# Minibinder substitutions against a PqqD family protein

The target was a PqqD family protein from Hyphomicrobiales.

Target sequence: MSENEVNLSCCLELASKVTLKAMGESEGGVLLKLDSGEMYTVNDTTVAFLETLDGKTTLSDAVGRLHGIFDVDREILESDLTSIAGELLDQKLIRIA

Starting binder: RRRRRFWRRRRRRKGKKKKKKKAAKSGGLPDEIQEEIDEYLDGAKKMIKRMRKDRDDDDDDDFLNPGFRPDDEDFQKKLKRIRKKLEEAEN

Predicted complex (target, then binder):
């Protein structure tokens, strides 16, 4: 059984040579891996999350910022962001700073 | 039991005072390279919008969709040029 690798005290950032482009208001965005040419579409919620990541913001801080923007219970937000971060780490779209 | 992967934004009272600069400030990339990346992504956005027109009625708004790679020769040429410029800038 895999262990949880992401916790609330992790600082996260976009992986090397990965760039994010928002597609417009509420239309989500695109992540591009410059090395491989692979592209990933993400929804507006994930774009908002990725915009908080600067290598100095912890996951806990990101939760707080998004909770102020989105109308969702904090516990659900924490669970979803932890899951999203894990997926992004698995695809090497973000990294632990 | 179905899980929502979409959160609703809170109501805003103050309007939209924050006009954000669209220029993403990434760490230290030269402007020329960022412009080429922007042009590449503009082409990709048009492709993605065409793919969305063919989508099914089951509209799940996933946080992260599976990755894909454009196979078109124009995309591959542009990407190769961007990579070459990135390698030159790293020296």
């Amino acid at each position: 059984m895999s262990e949880n690798e992401v916790n609330l005290s992790c600082c996260l950032e976009l992986a090397s040579k990965v760039t994010l482009k928002a597609m417009g208001e509420s239309e989500g965005g695109v992540l591009l891996k410059l090395d491989s040419g692979e592209m990933y579409t993400v929804n507006d919620t994930t774009v908002a999350f990725l915009e908080t990541l600067d290598g100095k913001t912890t996951l806990s801080d990101a939760v707080g910022r998004l909770h102020g923007i989105f109308d969702v219970d904090r516990e659900i937000l924490e669970s979803d962001l932890t899951s999203i971060a894990g997926e992004l780490l698995d695809q090497k779209l973000i990294r632990i700073a | 039991r179905r899980r929502r992967r979409f959160w609703r934004r809170r109501r805003r009272r103050k309007g939209k005072k924050k006009k954000k600069k669209k220029a993403a400030k990434s760490g230290g990339l030269p402007d020329e390279i960022q412009e080429e990346i922007d042009e590449y992504l503009d082409g990709a956005k048009k492709m993605i919008k065409r793919m969305r027109k063919d989508r099914d009625d089951d509209d799940d708004d996933d946080f992260l969709n599976p990755g894909f790679r454009p196979d078109d020769e124009d995309f591959q040429k542009k990407l190769k040029r961007i990579r070459k410029k990135l390698e030159e800038a790293e020296n």

All structures and binding effects described here were computed, and would need confirmation by experiment.

## 1. W7Y + R83Q

W7Y + R83Q produced tighter predicted binding and became the current lead. Binder loop residue Y7, like the tryptophan, lay against target T45, F70, V72 and L77 and hydrogen-bonded to D80, although it no longer reached L81. Tyrosine's ring and hydroxyl plausibly suited this hydrophobic patch with an acidic edge. In binder helix 3, Q83 retained hydrogen bonds to the backbone of target L34 and D35. Neither substitution could be credited alone.

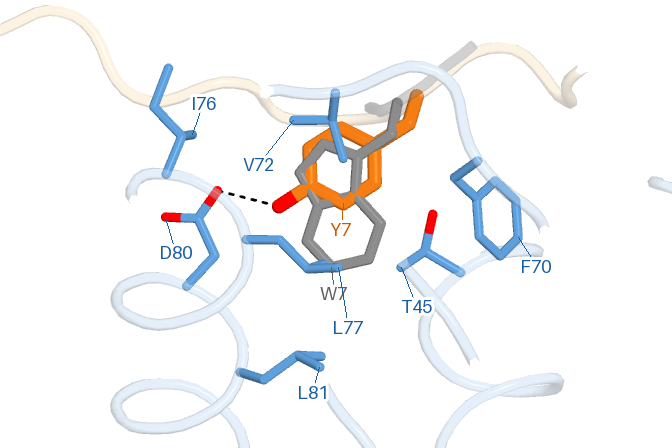
W7Y beside target T45, F70, V72 and D80, with the old side chain gray, the new one orange and target residues blue. Dashes in these pictures mark polar contacts in a single prediction; the text counts only contacts that most of the models share.

## 2. Y40E + F63Y

Predicted binding was preserved under Y40E + F63Y, and the lead was unchanged. In binder helix 1, glutamate gave up the tyrosine's packing against target L32 and M39. Loop residue Y63 kept its main-chain bonds to target N43 and T46, lost contact with T45 and added a hydrogen bond to D80. That bond may have offset the lost packing.

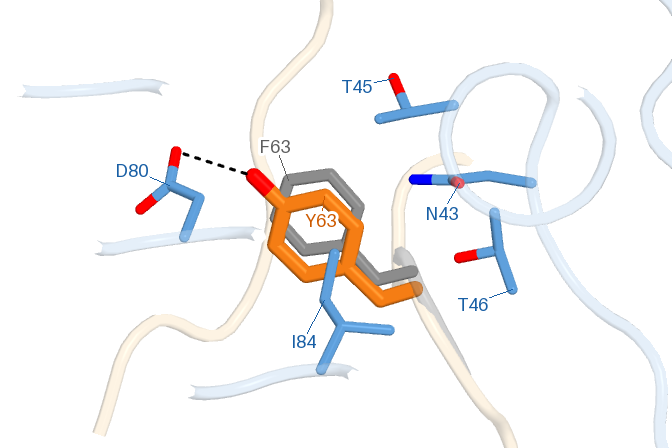
F63Y with target N43, T45, T46, D80 and I84.

## 3. G67S + R69Y + E90A

Relative to the current lead, G67S + R69Y + E90A seemed to leave modelled complex formation unaffected and was not retained. Binder loop residue S67 gained packing against target Y40, while Y69 stayed against G37 and E38 without arginine's hydrogen bond to the S36 backbone. E90A removed a helix 3 salt bridge to target K17. These polar contacts were apparently dispensable or compensated.

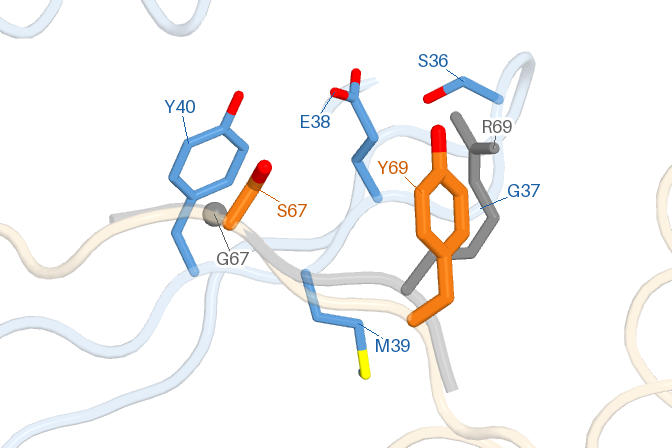
R69Y and G67S along target S36 to Y40.

## 4. R10Y + G67P

Variant R10Y + G67P was predicted to bind as well as the current lead, which it did not replace. Binder loop residue R10 had hydrogen-bonded to target H67, I69 and F70 and paired with D71. In a shifted pose, Y10 instead occupied the patch around target T45, F70, V72 and D80, while binder Y7 lost T45 and F70. One tyrosine thus appeared to stand in for another. Binder P67 settled against target E38 and Y40.

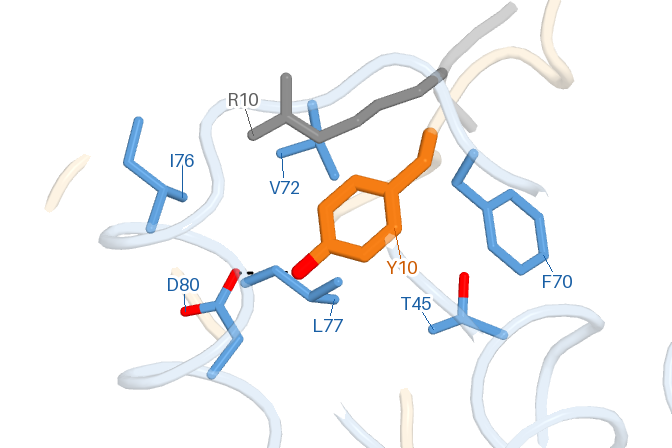
R10Y near target T45, F70, V72 and D80, with the old binder overlaid on the new pose.

## 5. R13K + K49R + G67P

R13K + K49R + G67P registered a possible gain in predicted affinity and became the current lead. Binder position 13 had no persistent target contact with either residue. In helix 1, R49 kept the salt bridge to target E27 and added packing and a backbone hydrogen bond at M23, consistent with arginine's longer reach. Binder P67 rested on target E38 and Y40 and may have stiffened its loop, although its contribution was not isolated.

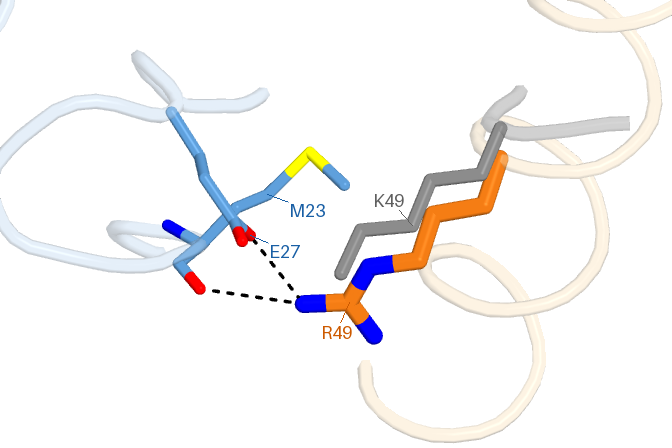
K49R with target M23 and E27.

## 6. L41Y + I48L

The prediction for L41Y + I48L was a loss of binding, and the pair was discarded. In binder helix 1, Y41 extended leucine's contacts with target K21 and L32 to V30 and M39, and formed hydrogen bonds to T19, V30 and L32. However, L48 kept V30 but lost M23 and T41, and binder R49 also lost target M23. The bulkier ring or the altered branching may have unsettled the helix on the target's strands.

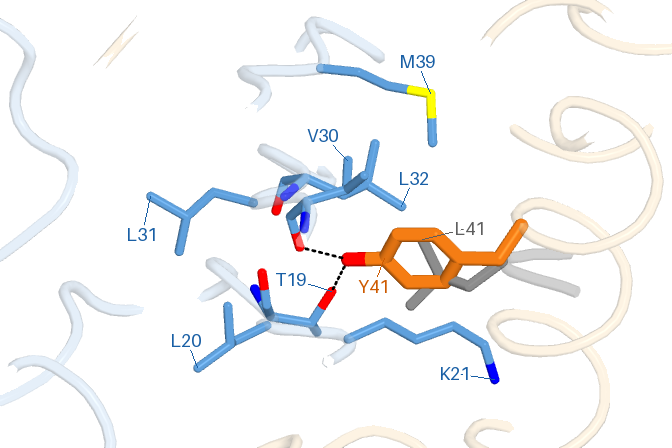
L41Y among target T19, K21, V30, L32 and M39.

## 7. D61I + R69P

D61I + R69P produced weaker predicted binding and was rejected. In binder helix 2, I61 kept its main-chain bond to target N43, but neighboring D62 lost its backbone pairing with that residue. Binder P69 only grazed target G37, giving up the S36 hydrogen bond and E38 packing. Tyrosine had been tolerated without that bond, so lost packing, proline's constrained backbone or D61I offered likelier explanations.

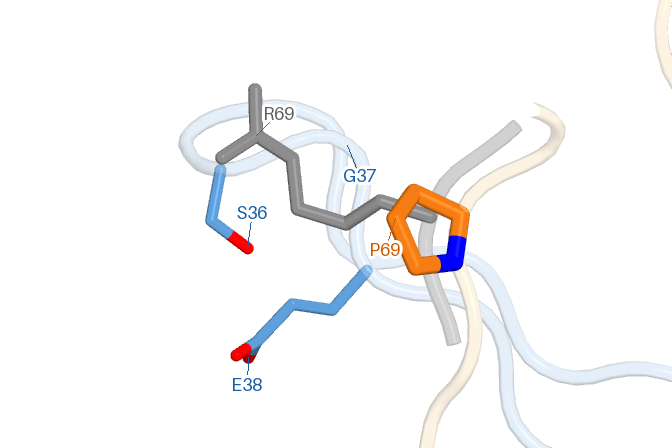
R69P beside target S36, G37 and E38.

## 8. G27N + F63A

Predicted binding improved under G27N + F63A, which became the current lead. Binder loop residue N27 hydrogen-bonded to target E13 and the L14 backbone, where glycine had made no lasting contact. A63 lost packing against target T45 but retained I84 and the main-chain bonds to N43 and T46. Binder R2, R3 and R5 also gained contacts with target E87, D80 and T45, respectively, suggesting that removing the ring made room for the basic N-terminus.

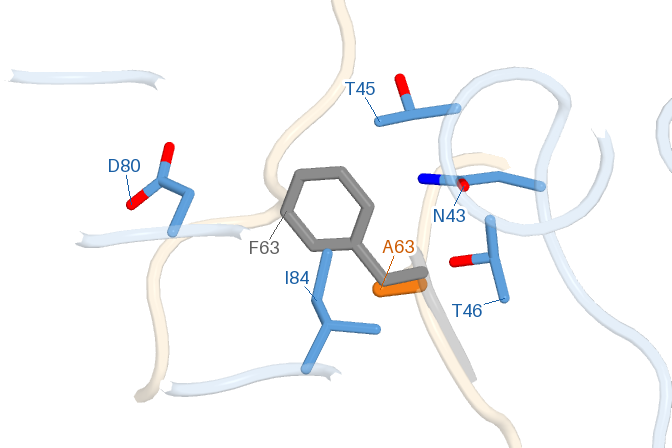
F63A with target N43, T45, T46, D80 and I84.

## 9. K22E + K25I

Compared with the current lead, K22E + K25I appeared neutral for modelled complex formation and was not adopted. Binder E22 lost the salt bridge to target E51, and I25 lost lysine's hydrogen bonds to the backbone of L50, E51 and L53. Both loop residues kept their main-chain bonds, to target K21 and L20 respectively, which perhaps mattered more than their charges.

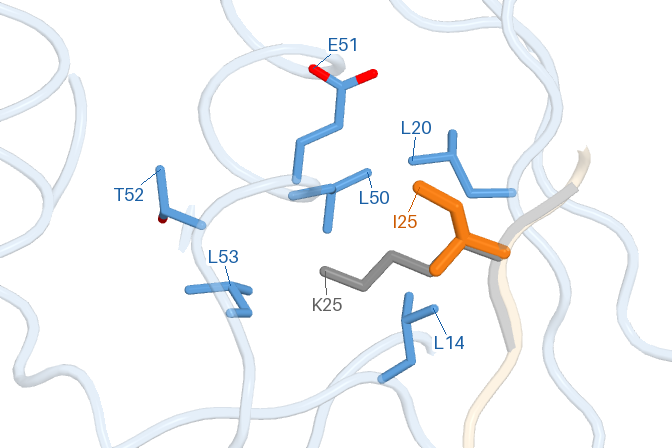
K25I near target L14, L20, L50, E51 and L53.

## 10. K45I + L64I

Variant K45I + L64I behaved computationally like the current lead, which was kept. In binder helix 1, I45 removed a positive charge next to target K21, retained packing against K21 and M23, and reached V30. Loop residue I64 exchanged target Y40 and L93 for V42 while staying against E87 and L88. This largely hydrophobic site seemed to accept either isomer.

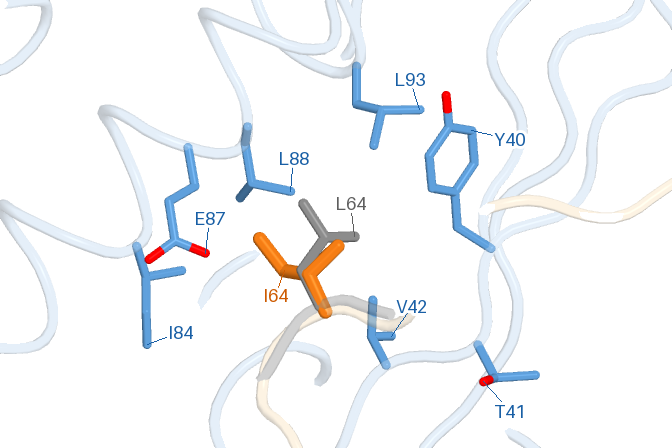
L64I among target Y40, V42, E87, L88 and L93.

## 11. R4K + R52Q + P67K

R4K + R52Q + P67K indicated little or no change in predicted affinity and was set aside. Binder loop residue K4 lost a main-chain bond to target N43. In helix 1, Q52 preserved the hydrogen bond to the target E27 backbone, which evidently needed no positive charge, and added packing against T41. Binder K67 stayed against target E38 and Y40 and formed a salt bridge to E38, without net benefit.

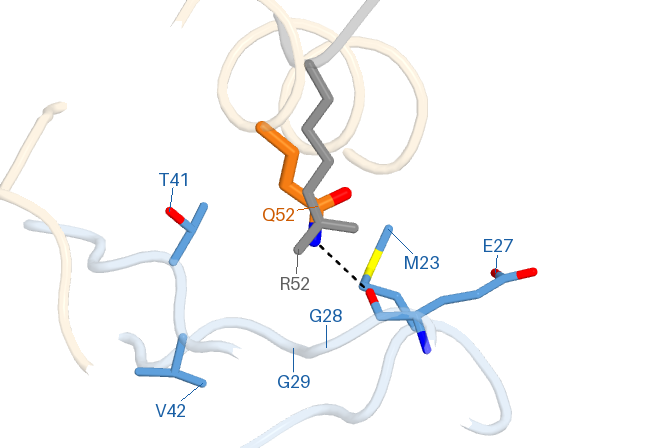
R52Q with target M23, E27 and T41.

## 12. G15P + K45I

The computed result for G15P + K45I was no change in binding, so the lead stood. Binder loop position 15 had no stable target contact before or after. I45 again lay against target K21 and M23 without lysine's like charge. Neither variant carrying it improved, suggesting that the repulsion had cost little.

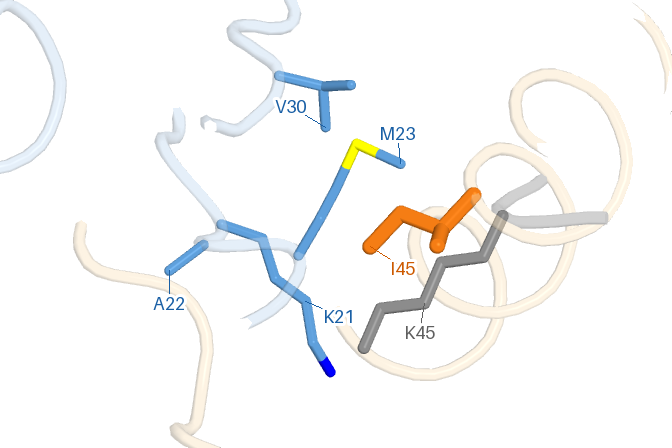
K45I beside target K21, M23 and V30.

## 13. A23D + A63F + P67N

A23D + A63F + P67N produced weaker predicted binding and was dropped. Binder D23 lost alanine's marginal contact with target K21, while N67 maintained packing against E38 and Y40. The restored F63 touched target N43, T45, D80 and I84, but the contacts that binder R2, R3 and R5 had gained in variant 8 disappeared. This reversal supported competition between the ring and the N-terminus, although the other substitutions may have contributed.

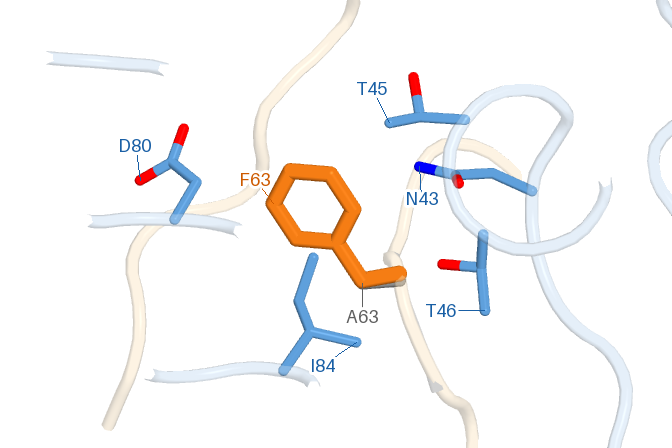
A63F with target N43, T45, T46, D80 and I84.

## 14. K25I + D59Q

Modelled binding was maintained under K25I + D59Q, leaving the lead in place. Binder I25 again kept its backbone pairing with target L20 while losing the contacts with L14, L50, E51 and L53. Position 59, in binder helix 2, engaged the target with neither side chain. The result reinforced the inference that K25's side chain was dispensable.

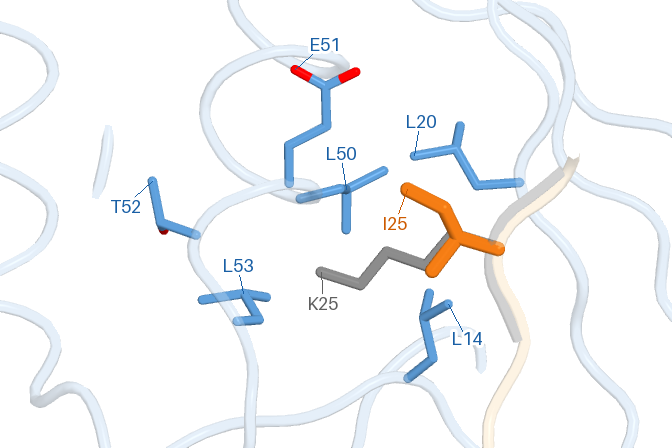
K25I near target L14, L20, L50, E51 and L53.

## 15. D38E + Y40W

Against the current lead, D38E + Y40W seemed not to alter predicted complex formation and was not carried forward. In binder helix 1, E38 lost the salt bridge to target K21 despite retaining its charge, and W40 kept L32 but lost M39. Since glutamate had also been tolerated, position 40 appeared undemanding.

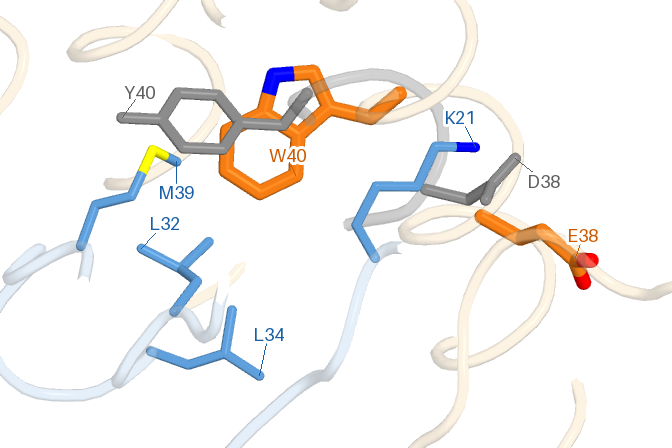
Y40W and D38E with target K21, L32, L34 and M39.

## 16. R2H + A44Y

Variant R2H + A44Y behaved as a poorer binder in the prediction and was rejected. Near the binder N-terminus, H2 lost arginine's packing and salt bridge with target E87. In helix 1, Y44 pressed against target M39, which alanine had only brushed, while binder K45 and I82 lost packing against target K21 and L34. The E87 bridge had also vanished in neutral variants, so crowding by tyrosine was a plausible contributor.

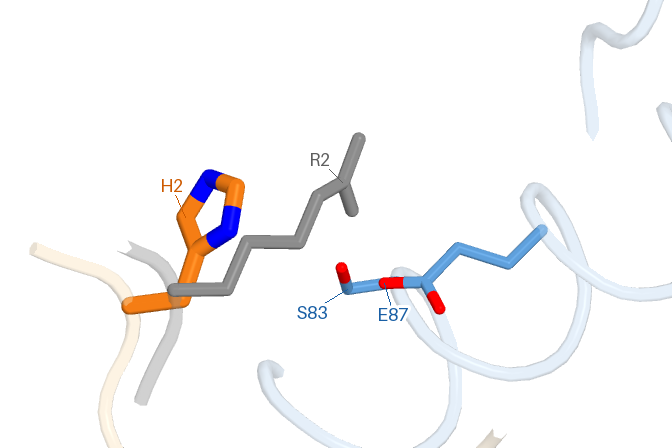
R2H near target S83 and E87.

## 17. Y7W + Q83E

Y7W + Q83E signaled a possible loss of predicted affinity and was not kept. Binder W7 maintained the tyrosine's contacts and regained target L81. In helix 3, E83 still touched target L34 but lost the hydrogen bonds to the L34 and D35 backbone. Glutamate cannot donate such bonds and could be repelled by D35, though a cost from tryptophan was not excluded.

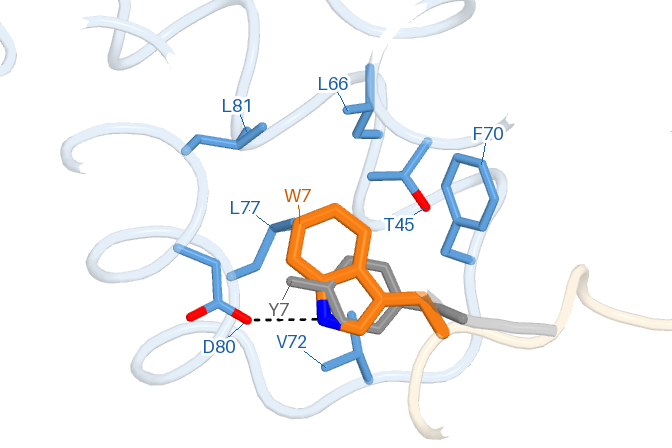
Y7W among target T45, F70, V72, L77, D80 and L81.

## 18. Y7T + N27W + P67Y

The prediction for Y7T + N27W + P67Y was reduced binding, and the lead was retained. Binder T7 lost all stable contact with the target patch around F70 and D80, and nearby R3 and R5 lost polar contacts. Binder W27 traded hydrogen bonds to target E13 and L14 for packing against S16, K17 and L34, while Y67 stayed on E38 and Y40. Loss of the aromatic anchor was a plausible, unisolated cause.

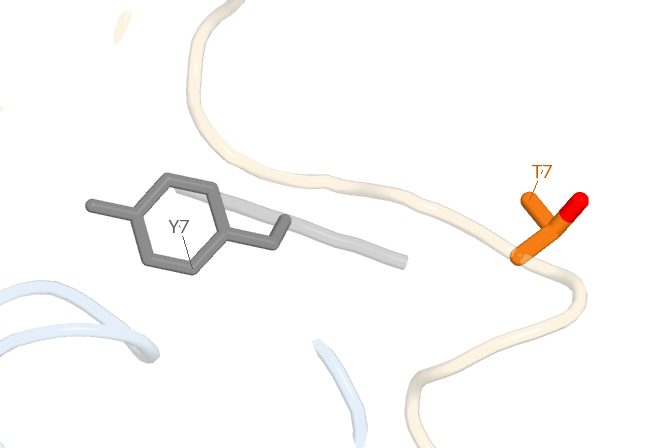
Y7T with the old binder overlaid on the new pose and no target residue near enough to draw.

## Final design and target preferences

Variant 8 was the best overall, with far better predicted binding than the starting binder and a confidently modelled interface. It carried W7Y + R13K + G27N + K49R + F63A + G67P + R83Q.

Final binder: RRRRRFYRRRRRKKGKKKKKKKAAKSNGLPDEIQEEIDEYLDGAKKMIRRMRKDRDDDDDDDALNPPFRPDDEDFQKKLKRIQKKLEEAEN

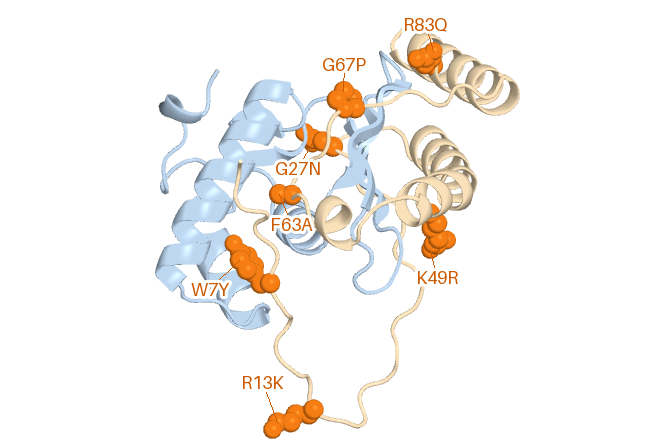
The final complex, with the target pale blue, the binder pale orange and side chains differing from the start as orange spheres.

Although substitutions were never tested singly, the predictions favored an aromatic residue, preferably tyrosine, at binder position 7 against target T45, F70, V72, L77 and D80. They also favored a small residue at binder 63, leaving room for N-terminal arginines near target D80 and E87. Main-chain bonds from binder 61–68 to target M39, T41, N43 and T46 supported the interface, with an aliphatic residue at 64 and proline accommodated at 67.

Along the target's strands, the best models used binder L41 and I48 against L32, V30 and M23. Hydrogen-bond donors suited exposed target backbone: binder N27 at L14, R49 at M23, and Q83 at L34 and D35. Binder positions 22, 25, 40 and 45 tolerated changes of charge.

The predictions disfavored variants with added bulk at binder 41 or 44, threonine at 7, proline at 69, glutamate at 83, or phenylalanine restored at 63. Extra local contacts tended not to help when neighboring residues lost theirs.